# Sequence variation in a minibinder against Planktothrix nuclear transport factor 2

The surface covered by the binder on nuclear transport factor 2 from Planktothrix combined a hydrophobic patch, formed by strand and loop residues, with a more polar stretch of helix and loop. The binder was a helical minibinder of 68 residues.

Target sequence: MTTTPLECQFKLSIDNVNAIAVYRYFESFNDEDFATTASLFIPNGKLYAPFTELITGQEAIQNYLETEAKGMKLRPQSGNSQFLENGQQVVQVFGIVKTSLFSINVGWQFLLTEQEEIEEVIVKLLASALELLKISNH

Starting binder sequence: QSEEELEELRAFMLLYASYLERVNGDPEAARRLREAVAEHGGSEEGVEAMKEILKESREERRRRAARQ

Predicted structure:
């Protein structure tokens, strides 16, 4: 008899977030499986990240992540969701991006289609994010 | 205040330069970013310089991968 407990489906737990596509985004990213991460977007999906121009399309998103996200681990912690009148879902997630050199508070906003595909991700540094990045090693 | 925000952004950009050098293996982009920070700090000019440095670095890496 095979049983798949819900807690074995994803290693992450994000308070108040239930959209499967969002969990797959973070888990594939943290596995550095950026081909999977990019495939979660619709073909003309959009990624807005700090310090870069808009990135559109699965191939461009994959290339960007492979070159710029090495060594980053995303630690989403909590969020909220709301459905739009057209059936799309907006999911906001708050958490931390970690590297061996810094941690920074980050917000992600996902726009999901009715079929739970990612149309857009907006990544922003949060207002108090820089307080975690004190440069001094004194 | 905006002066504090400029200083915080300058600090982050220097941390990011260290990340480029040590984690991303791109010491030339790190050097250029540190130079841009020394000249412009966390100003809008510094941020625009950072965007350009990162974009050029990505394009160069992509070209090398595609041409081999």
């Amino acid at each position: 008899m095979t049983t798949t407990p819900l807690e074995c489906q994803f290693k992450l737990s994000i308070d108040n977030v239930n959209a499967i596509a969002v969990y797959r985004y973070f888990e594939s990213f943290n596995d550095e499986d950026f081909a999977t991460t990019a495939s979660l977007f619709i073909p003309n999906g959009k990624l807005y990240a700090p310090f870069t121009e808009l990135i559109t399309g699965q191939e461009a998103i994959q290339n960007y992540l492979e070159t710029e996200a090495k060594g980053m681990k995303l630690r989403p912690q909590s969020g909220n969701s709301q459905f739009l009148e057209n059936g799309q879902q907006v999911v906001q997630v708050f958490g931390i991006v970690k590297t061996s050199l810094f941690s920074i508070n980050v917000g992600w906003q996902f726009l999901l289609t009715e079929q739970e595909e990612i149309e857009e991700v907006i990544v922003k540094l949060l207002a108090s994010a820089l307080e975690l990045l004190k440069i001094s090693n004194h | 205040q905006s002066e504090e925000e400029l200083e915080e952004l300058r600090a982050f950009m220097l941390l990011y330069a260290s990340y480029l050098e040590r984690v991303n293996g791109d010491p030339e982009a790190a050097r250029r970013l540190r130079e841009a920070v020394a000249e412009h700090g966390g100003s809008e000019e510094g941020v625009e310089a950072m965007k350009e440095i990162l974009k050029e670095s990505r394009e160069e890496r992509r070209r090398r991968a595609a041409r081999q």

Helix 1 of the binder lay across target Leu101, Phe102, Ile104 and Leu125, while helix 3 met target Phe51 and reached toward Tyr64, Thr67 and Glu68. All structures, and all judgments of stronger, weaker or unchanged binding, were computed rather than measured. Each trial was compared with its parent, the best design up to that point.

## Trial 1: L14W

Binder Leu14, in helix 1, had no persistent contact with the target. The model suggested that L14W left affinity where it was, and the starting design remained the parent. Tryptophan found no lasting contact either, so the position probably contributed little to the interface.

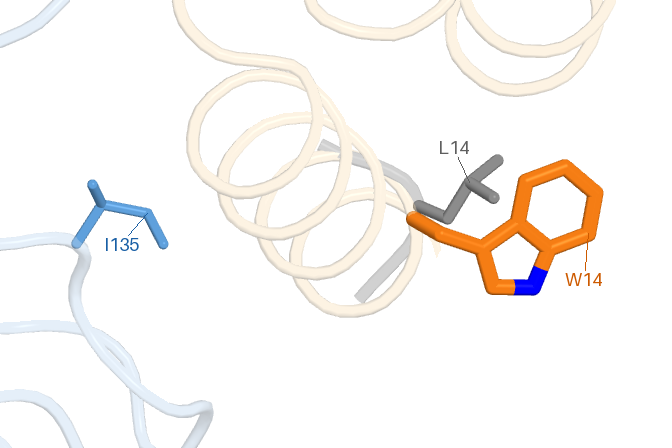
L14W near target Ile135, with the old side chain in gray, the new one in orange and the target in blue. Only one of the repeated predictions is pictured each time, with dashes for its possible hydrogen bonds; only those that persist from model to model count as bonds in the text.

## Trial 2: F12P

Binder Phe12, in helix 1, rested against target Phe51, Phe102, Ile104 and Leu125. The predicted grip of the F12P variant neither tightened nor loosened, and the parent was kept. The binder shifted: Pro12 met target Leu130, Arg62 reached target Thr67, and Tyr19 lost its hydrogen bond to the backbone of target Glu68. Proline removes the aromatic ring and usually strains a helix, so the altered pose may have compensated.

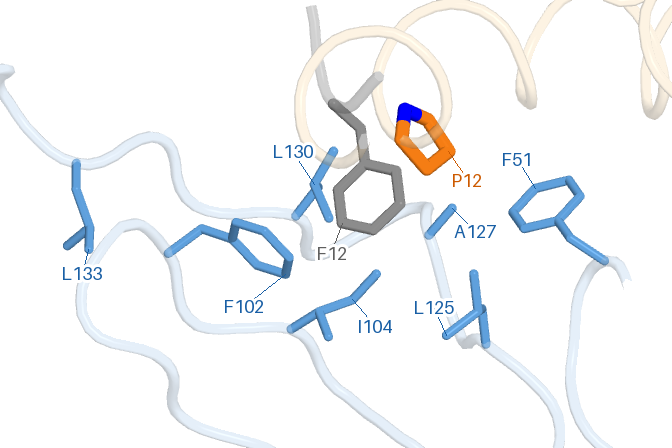
F12P with target Phe51, Phe102, Ile104, Leu125 and Leu130.

## Trial 3: L15G

Binder Leu15, in helix 1, lay against target Phe102. The L15G variant gained greatly in predicted affinity and became the parent. Gly15 only grazed target Leu101 and Phe102, but binder Ser18 and Tyr19 now settled against Leu101, while binder Arg61 lost a hydrogen bond to the backbone of target Thr67. Removing the side chain probably let the helix fit more closely against the target loop.

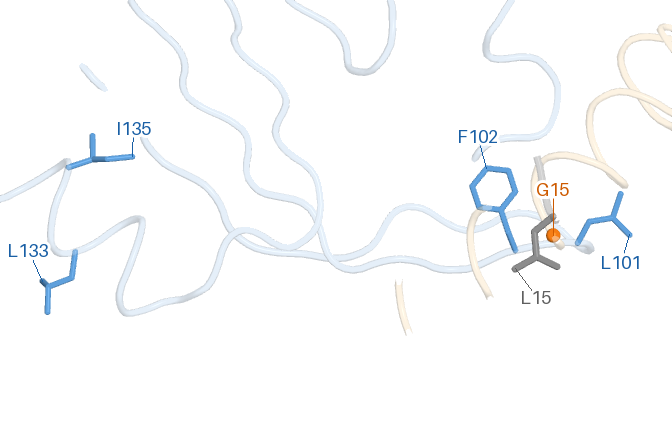
L15G with target Leu101, Phe102, Leu133 and Ile135.

## Trial 4: F12I

F12I put a branched aliphatic side chain in place of the binder ring that touched target Phe51, Phe102, Ile104 and Leu125. Against the parent, its computed binding was far worse, and Phe12 was retained. The variant could not be placed reliably on the target. Isoleucine may have been unable to span the hydrophobic patch, and no compensating pose emerged, as one apparently had for proline in the starting background.

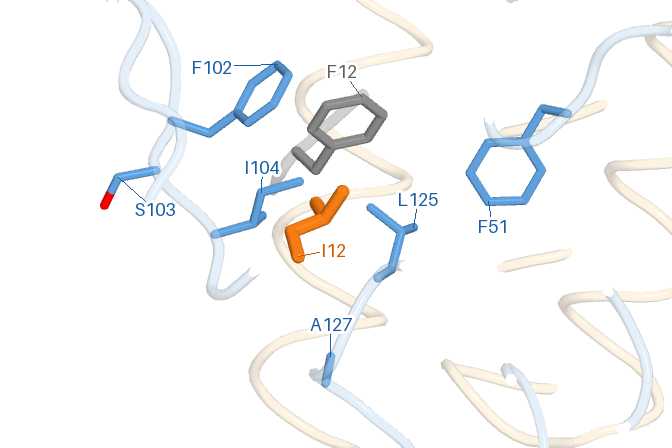
F12I with target Phe51, Phe102, Ile104 and Leu125.

## Trial 5: F12L/S18E/L54Y

This trial changed binder Phe12 on the hydrophobic patch, Ser18 beside target Leu101, and Leu54, which met target Phe51 from helix 3. Modelled binding deteriorated sharply, and the parent stood. In a shifted pose, Leu12 kept target Phe102 and Ile104 but lost Phe51 and Leu125. Binder Glu18 still touched target Leu101, and Tyr54 added a hydrogen bond to target Glu68 while remaining against Phe51. Poorer coverage of the patch was a plausible cause, although the mutations were not separated.

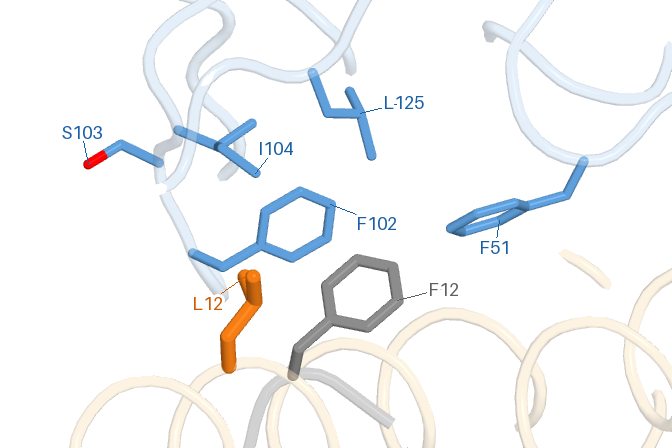
F12L with target Phe51, Phe102, Ile104 and Leu125.

## Trial 6: N24L

In the parent, binder Asn24 of helix 1 made only glancing contact with target Thr67, Glu68 and Lys70. N24L was predicted to leave the binder holding the target more tightly, and it was carried forward. Leucine brushed the same residues just as lightly, so the contacts did not explain the gain. Its greater preference for a helical conformation may have helped.

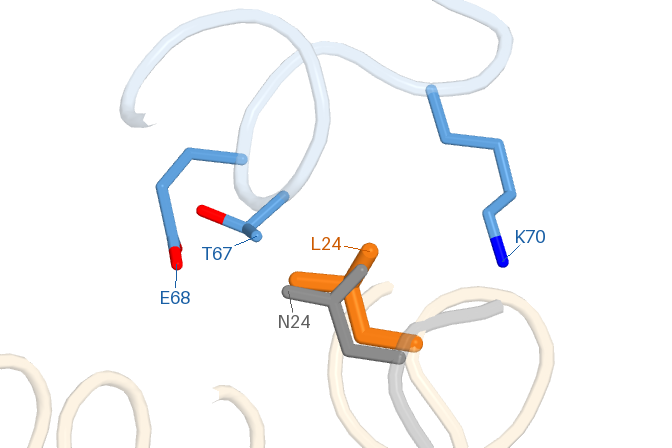
N24L with target Thr67, Glu68 and Lys70.

## Trial 7: G15F

G15F introduced an aromatic ring where binder Gly15 skimmed target Leu101 and Phe102. The model suggested that this left affinity far lower than before, and glycine stayed. Phe15 met target Phe102, and binder Tyr16 gained a hydrogen bond to target Glu68. However, binder Ser18 and Tyr19 parted from target Leu101, and Val23 from target Lys70. The ring probably acted as a wedge between helix and target.

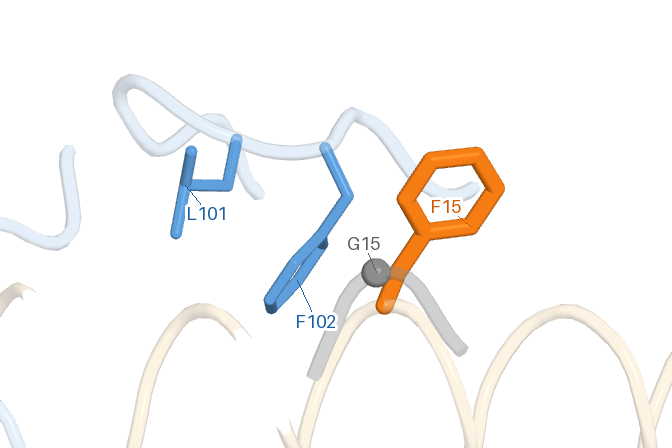
G15F with target Leu101 and Phe102.

## Trial 8: E8P/F12T/R62F

Binder Glu8, in helix 1, touched target Leu126, Phe12 covered the hydrophobic patch, and Arg62, in helix 3, lightly brushed target Tyr64 and Thr67. The predicted grip of the E8P/F12T/R62F variant loosened greatly, and it was set aside. No dependable arrangement of the complex was obtained. A small polar threonine on the patch and a proline within the helix were both possible liabilities, but neither was tested alone.

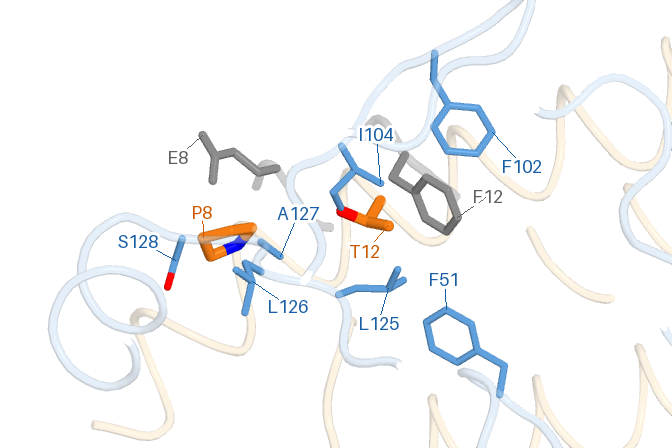
F12T and E8P with target Phe51, Phe102, Ile104, Leu125 and Leu126.

## Trial 9: F12M/Y16R/K51R

Alongside binder Phe12, this trial replaced Tyr16, which also contacted target Phe102 from helix 1, and Lys51, which contacted target Phe51 from helix 3. The variant lost much of its predicted affinity and was not kept. Its position on the target was too uncertain to assign contacts. The loss of neighbouring aromatic rings may have weakened the hydrophobic face of helix 1, though no single mutation could be blamed.

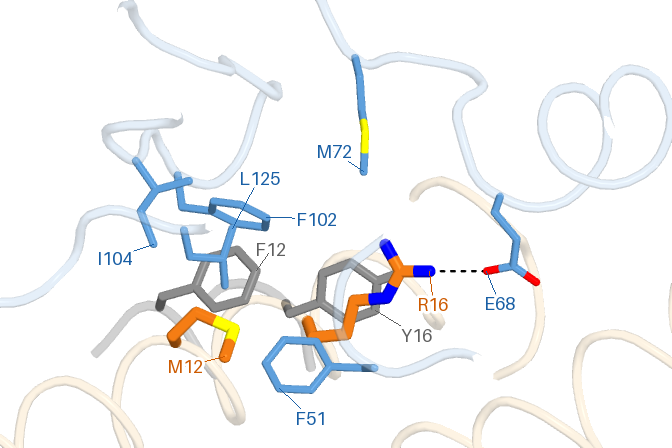
F12M and Y16R with target Phe51, Glu68, Met72, Phe102, Ile104 and Leu125.

## Trial 10: F12I/L24V/M50Y

Binder Phe12 sat on the hydrophobic patch, Leu24 grazed target Thr67, Glu68 and Lys70, and Met50, in helix 3, lay against target Phe51. Relative to the parent, F12I/L24V/M50Y was computed to bind far worse, and it was dropped. The prediction gave no trustworthy binding geometry. F12I alone had behaved similarly and may have been sufficient here, leaving the effects of L24V and M50Y unresolved.

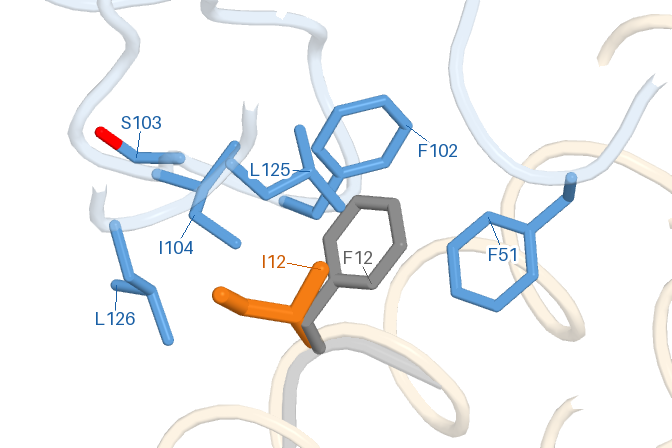
F12I, with the variant laid onto the earlier design's pose, beside target Phe51, Phe102, Ile104 and Leu125.

## Trial 11: V23R

Binder Val23, in helix 1, leaned against target Lys70. After V23R, predicted binding deteriorated markedly, and valine was retained. Arg23 made only faint contact with target Lys70 and Gly71, although binder Glu5 reached target Ser128 and Arg58 formed a hydrogen bond to the backbone of target Phe51. Valine probably suited the aliphatic stem of the lysine, whereas arginine brought a like charge near it.

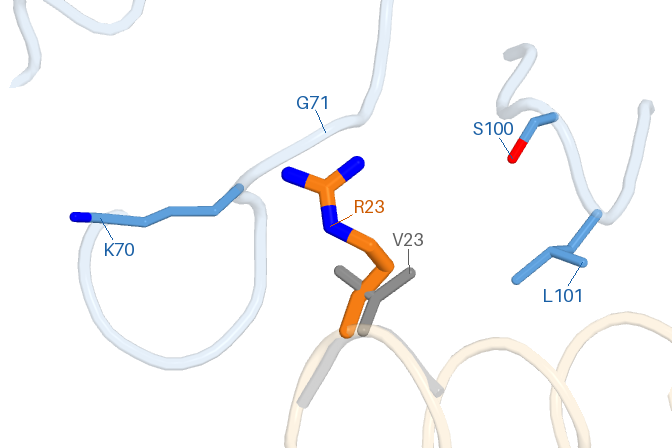
V23R with target Lys70, Gly71, Ser100 and Leu101.

## Trial 12: R22L/R58Y/R62N

Binder Arg22, in helix 1, touched target Leu101. In helix 3, Arg58 hydrogen-bonded to target Thr52 and lay along Tyr64 and Glu68, while Arg62 skimmed target Tyr64 and Thr67. R22L/R58Y/R62N was predicted to leave the binder less tightly bound, and the parent was kept. Leu22 retained target Leu101, Tyr58 contacted target Tyr64, Thr67 and Glu68, and both Tyr58 and Asn62 hydrogen-bonded to target Asn63. Losing positive charge near target Glu68 may have outweighed these new bonds.

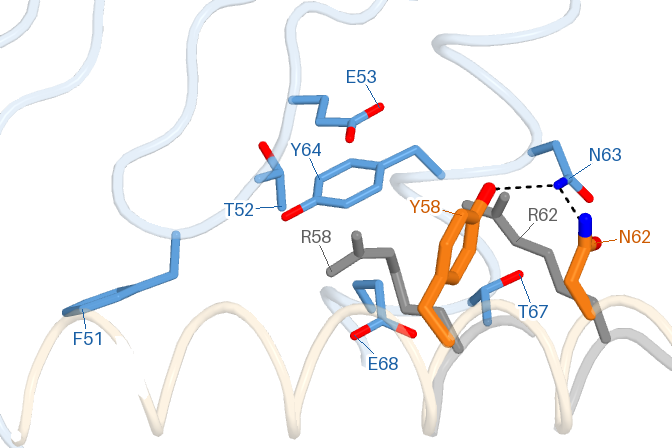
R58Y and R62N with target Thr52, Asn63, Tyr64, Thr67 and Glu68.

## Trial 13: L6R/V47K/K51R

Binder Leu6, in helix 1, had no sustained target contact, whereas Val47 and Lys51, in helix 3, both met target Phe51. The model suggested that L6R/V47K/K51R left affinity higher than before, and this variant became the parent. Arg6 also lacked a lasting contact, while Lys47 and Arg51 stayed against Phe51, presumably through their aliphatic stems or cation–π attraction. Binder Arg58 gained a hydrogen bond to the backbone of that target residue, and binder Phe12 lost contact with it. The gain could not be assigned to one mutation.

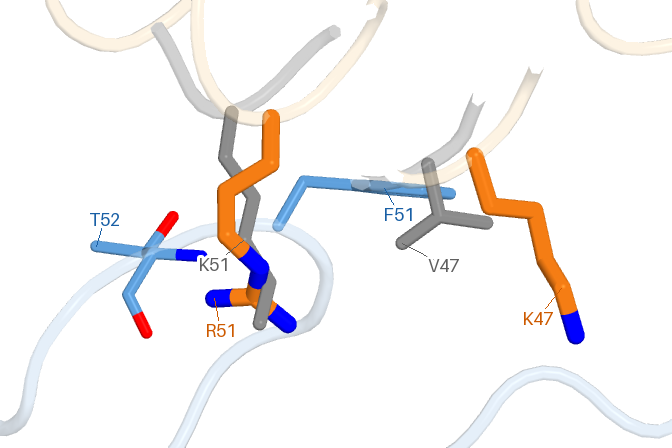
K51R and V47K with target Phe51 and Thr52.

## Trial 14: G15M

G15M placed a flexible side chain where binder Gly15 scarcely reached target Leu101 and Phe102. The modelled grip loosened, and the parent was unchanged. Met15 contacted target Phe102, and binder Tyr16 and Arg58 gained polar interactions with target Glu68. Yet binder Ser18 and Tyr19 lost target Leu101, and Tyr19 no longer rested against target Lys70. Like leucine and phenylalanine, methionine apparently obstructed the close approach that glycine allowed.

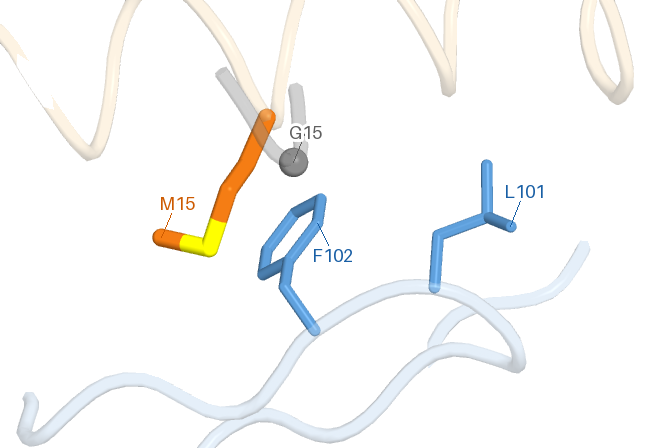
G15M with target Leu101 and Phe102.

## Trial 15: K47V

K47V restored the original valine in place of binder Lys47, which lay against target Phe51. The variant kept about the same predicted affinity, so the parent retained lysine. Val47 also met Phe51, and binder Phe12 regained contact with it, while Tyr19 ceased to lie against target Lys70. The charge at position 47 therefore seemed dispensable, pointing to L6R, K51R or both as the source of the gain in trial 13.

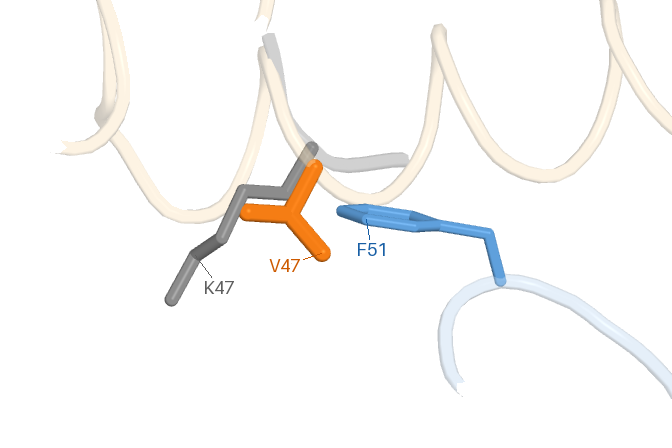
K47V with target Phe51.

## Trial 16: R58Y

Binder Arg58 now hydrogen-bonded to the backbone of target Phe51 and touched target Thr52, Tyr64 and Glu68. Compared with the parent, R58Y was computed to bind worse, and arginine was kept. Tyr58 preserved the contacts with Tyr64 and Glu68 but lost Thr52 and the hydrogen bond, although binder Glu5 reached target Leu126 and Lys55 reached target Glu53. As in trial 12, tyrosine probably could not replace arginine's charge or its link to this target loop.

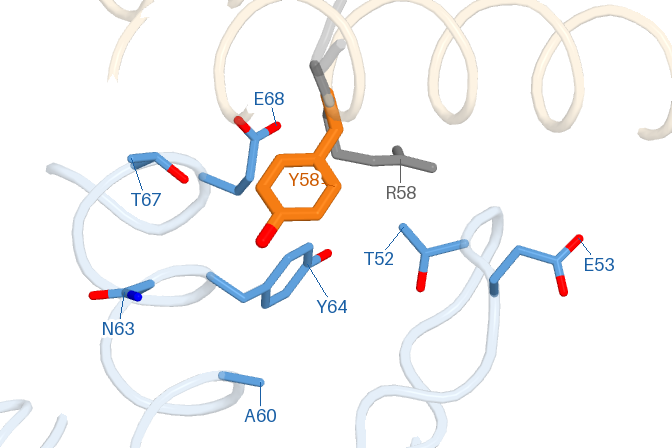
R58Y with target Thr52, Glu53, Tyr64 and Glu68.

## The L6R/L15G/N24L/V47K/K51R design

The best design overall was the variant from trial 13, which carried L6R/L15G/N24L/V47K/K51R. Its predicted binding was far better than that of the starting design, and its interface was modelled with confidence.

Final binder sequence: QSEEEREELRAFMLGYASYLERVLGDPEAARRLREAVAEHGGSEEGKEAMREILKESREERRRRAARQ

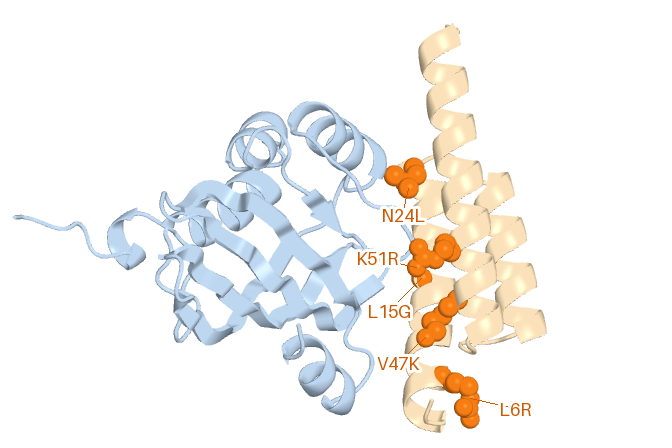
The whole final complex, with the target in pale blue, the binder in pale orange and the side chains that differ from the start as orange spheres.

On binder helix 1, the predictions favored phenylalanine at position 12, covering target Phe102, Ile104 and Leu125, and glycine at 15, which apparently let Ser18 and Tyr19 reach target Leu101. Binder Tyr19, never varied, combined hydrophobic contact with hydrogen bonds to the backbone of target Glu68 and Lys70, and Tyr16 added a ring against target Phe102. Nonpolar residues were preferred at binder positions 23 and 24. On helix 3, the favored design surrounded target Phe51 with hydrophobic or long basic side chains at 47, 50, 51 and 54. It kept arginine at 58 and paired binder Lys55 and Arg61 with target Glu53 and Glu68, respectively.

The predictions disfavored bulk at binder position 15, arginine at 23 and tyrosine at 58. Every variant lacking Phe12 also fared far worse, except for proline in the starting background, where the pose shifted. Overall, the modelled target seemed to reward close seating of the binder helices more than extra contacts from any one enlarged side chain.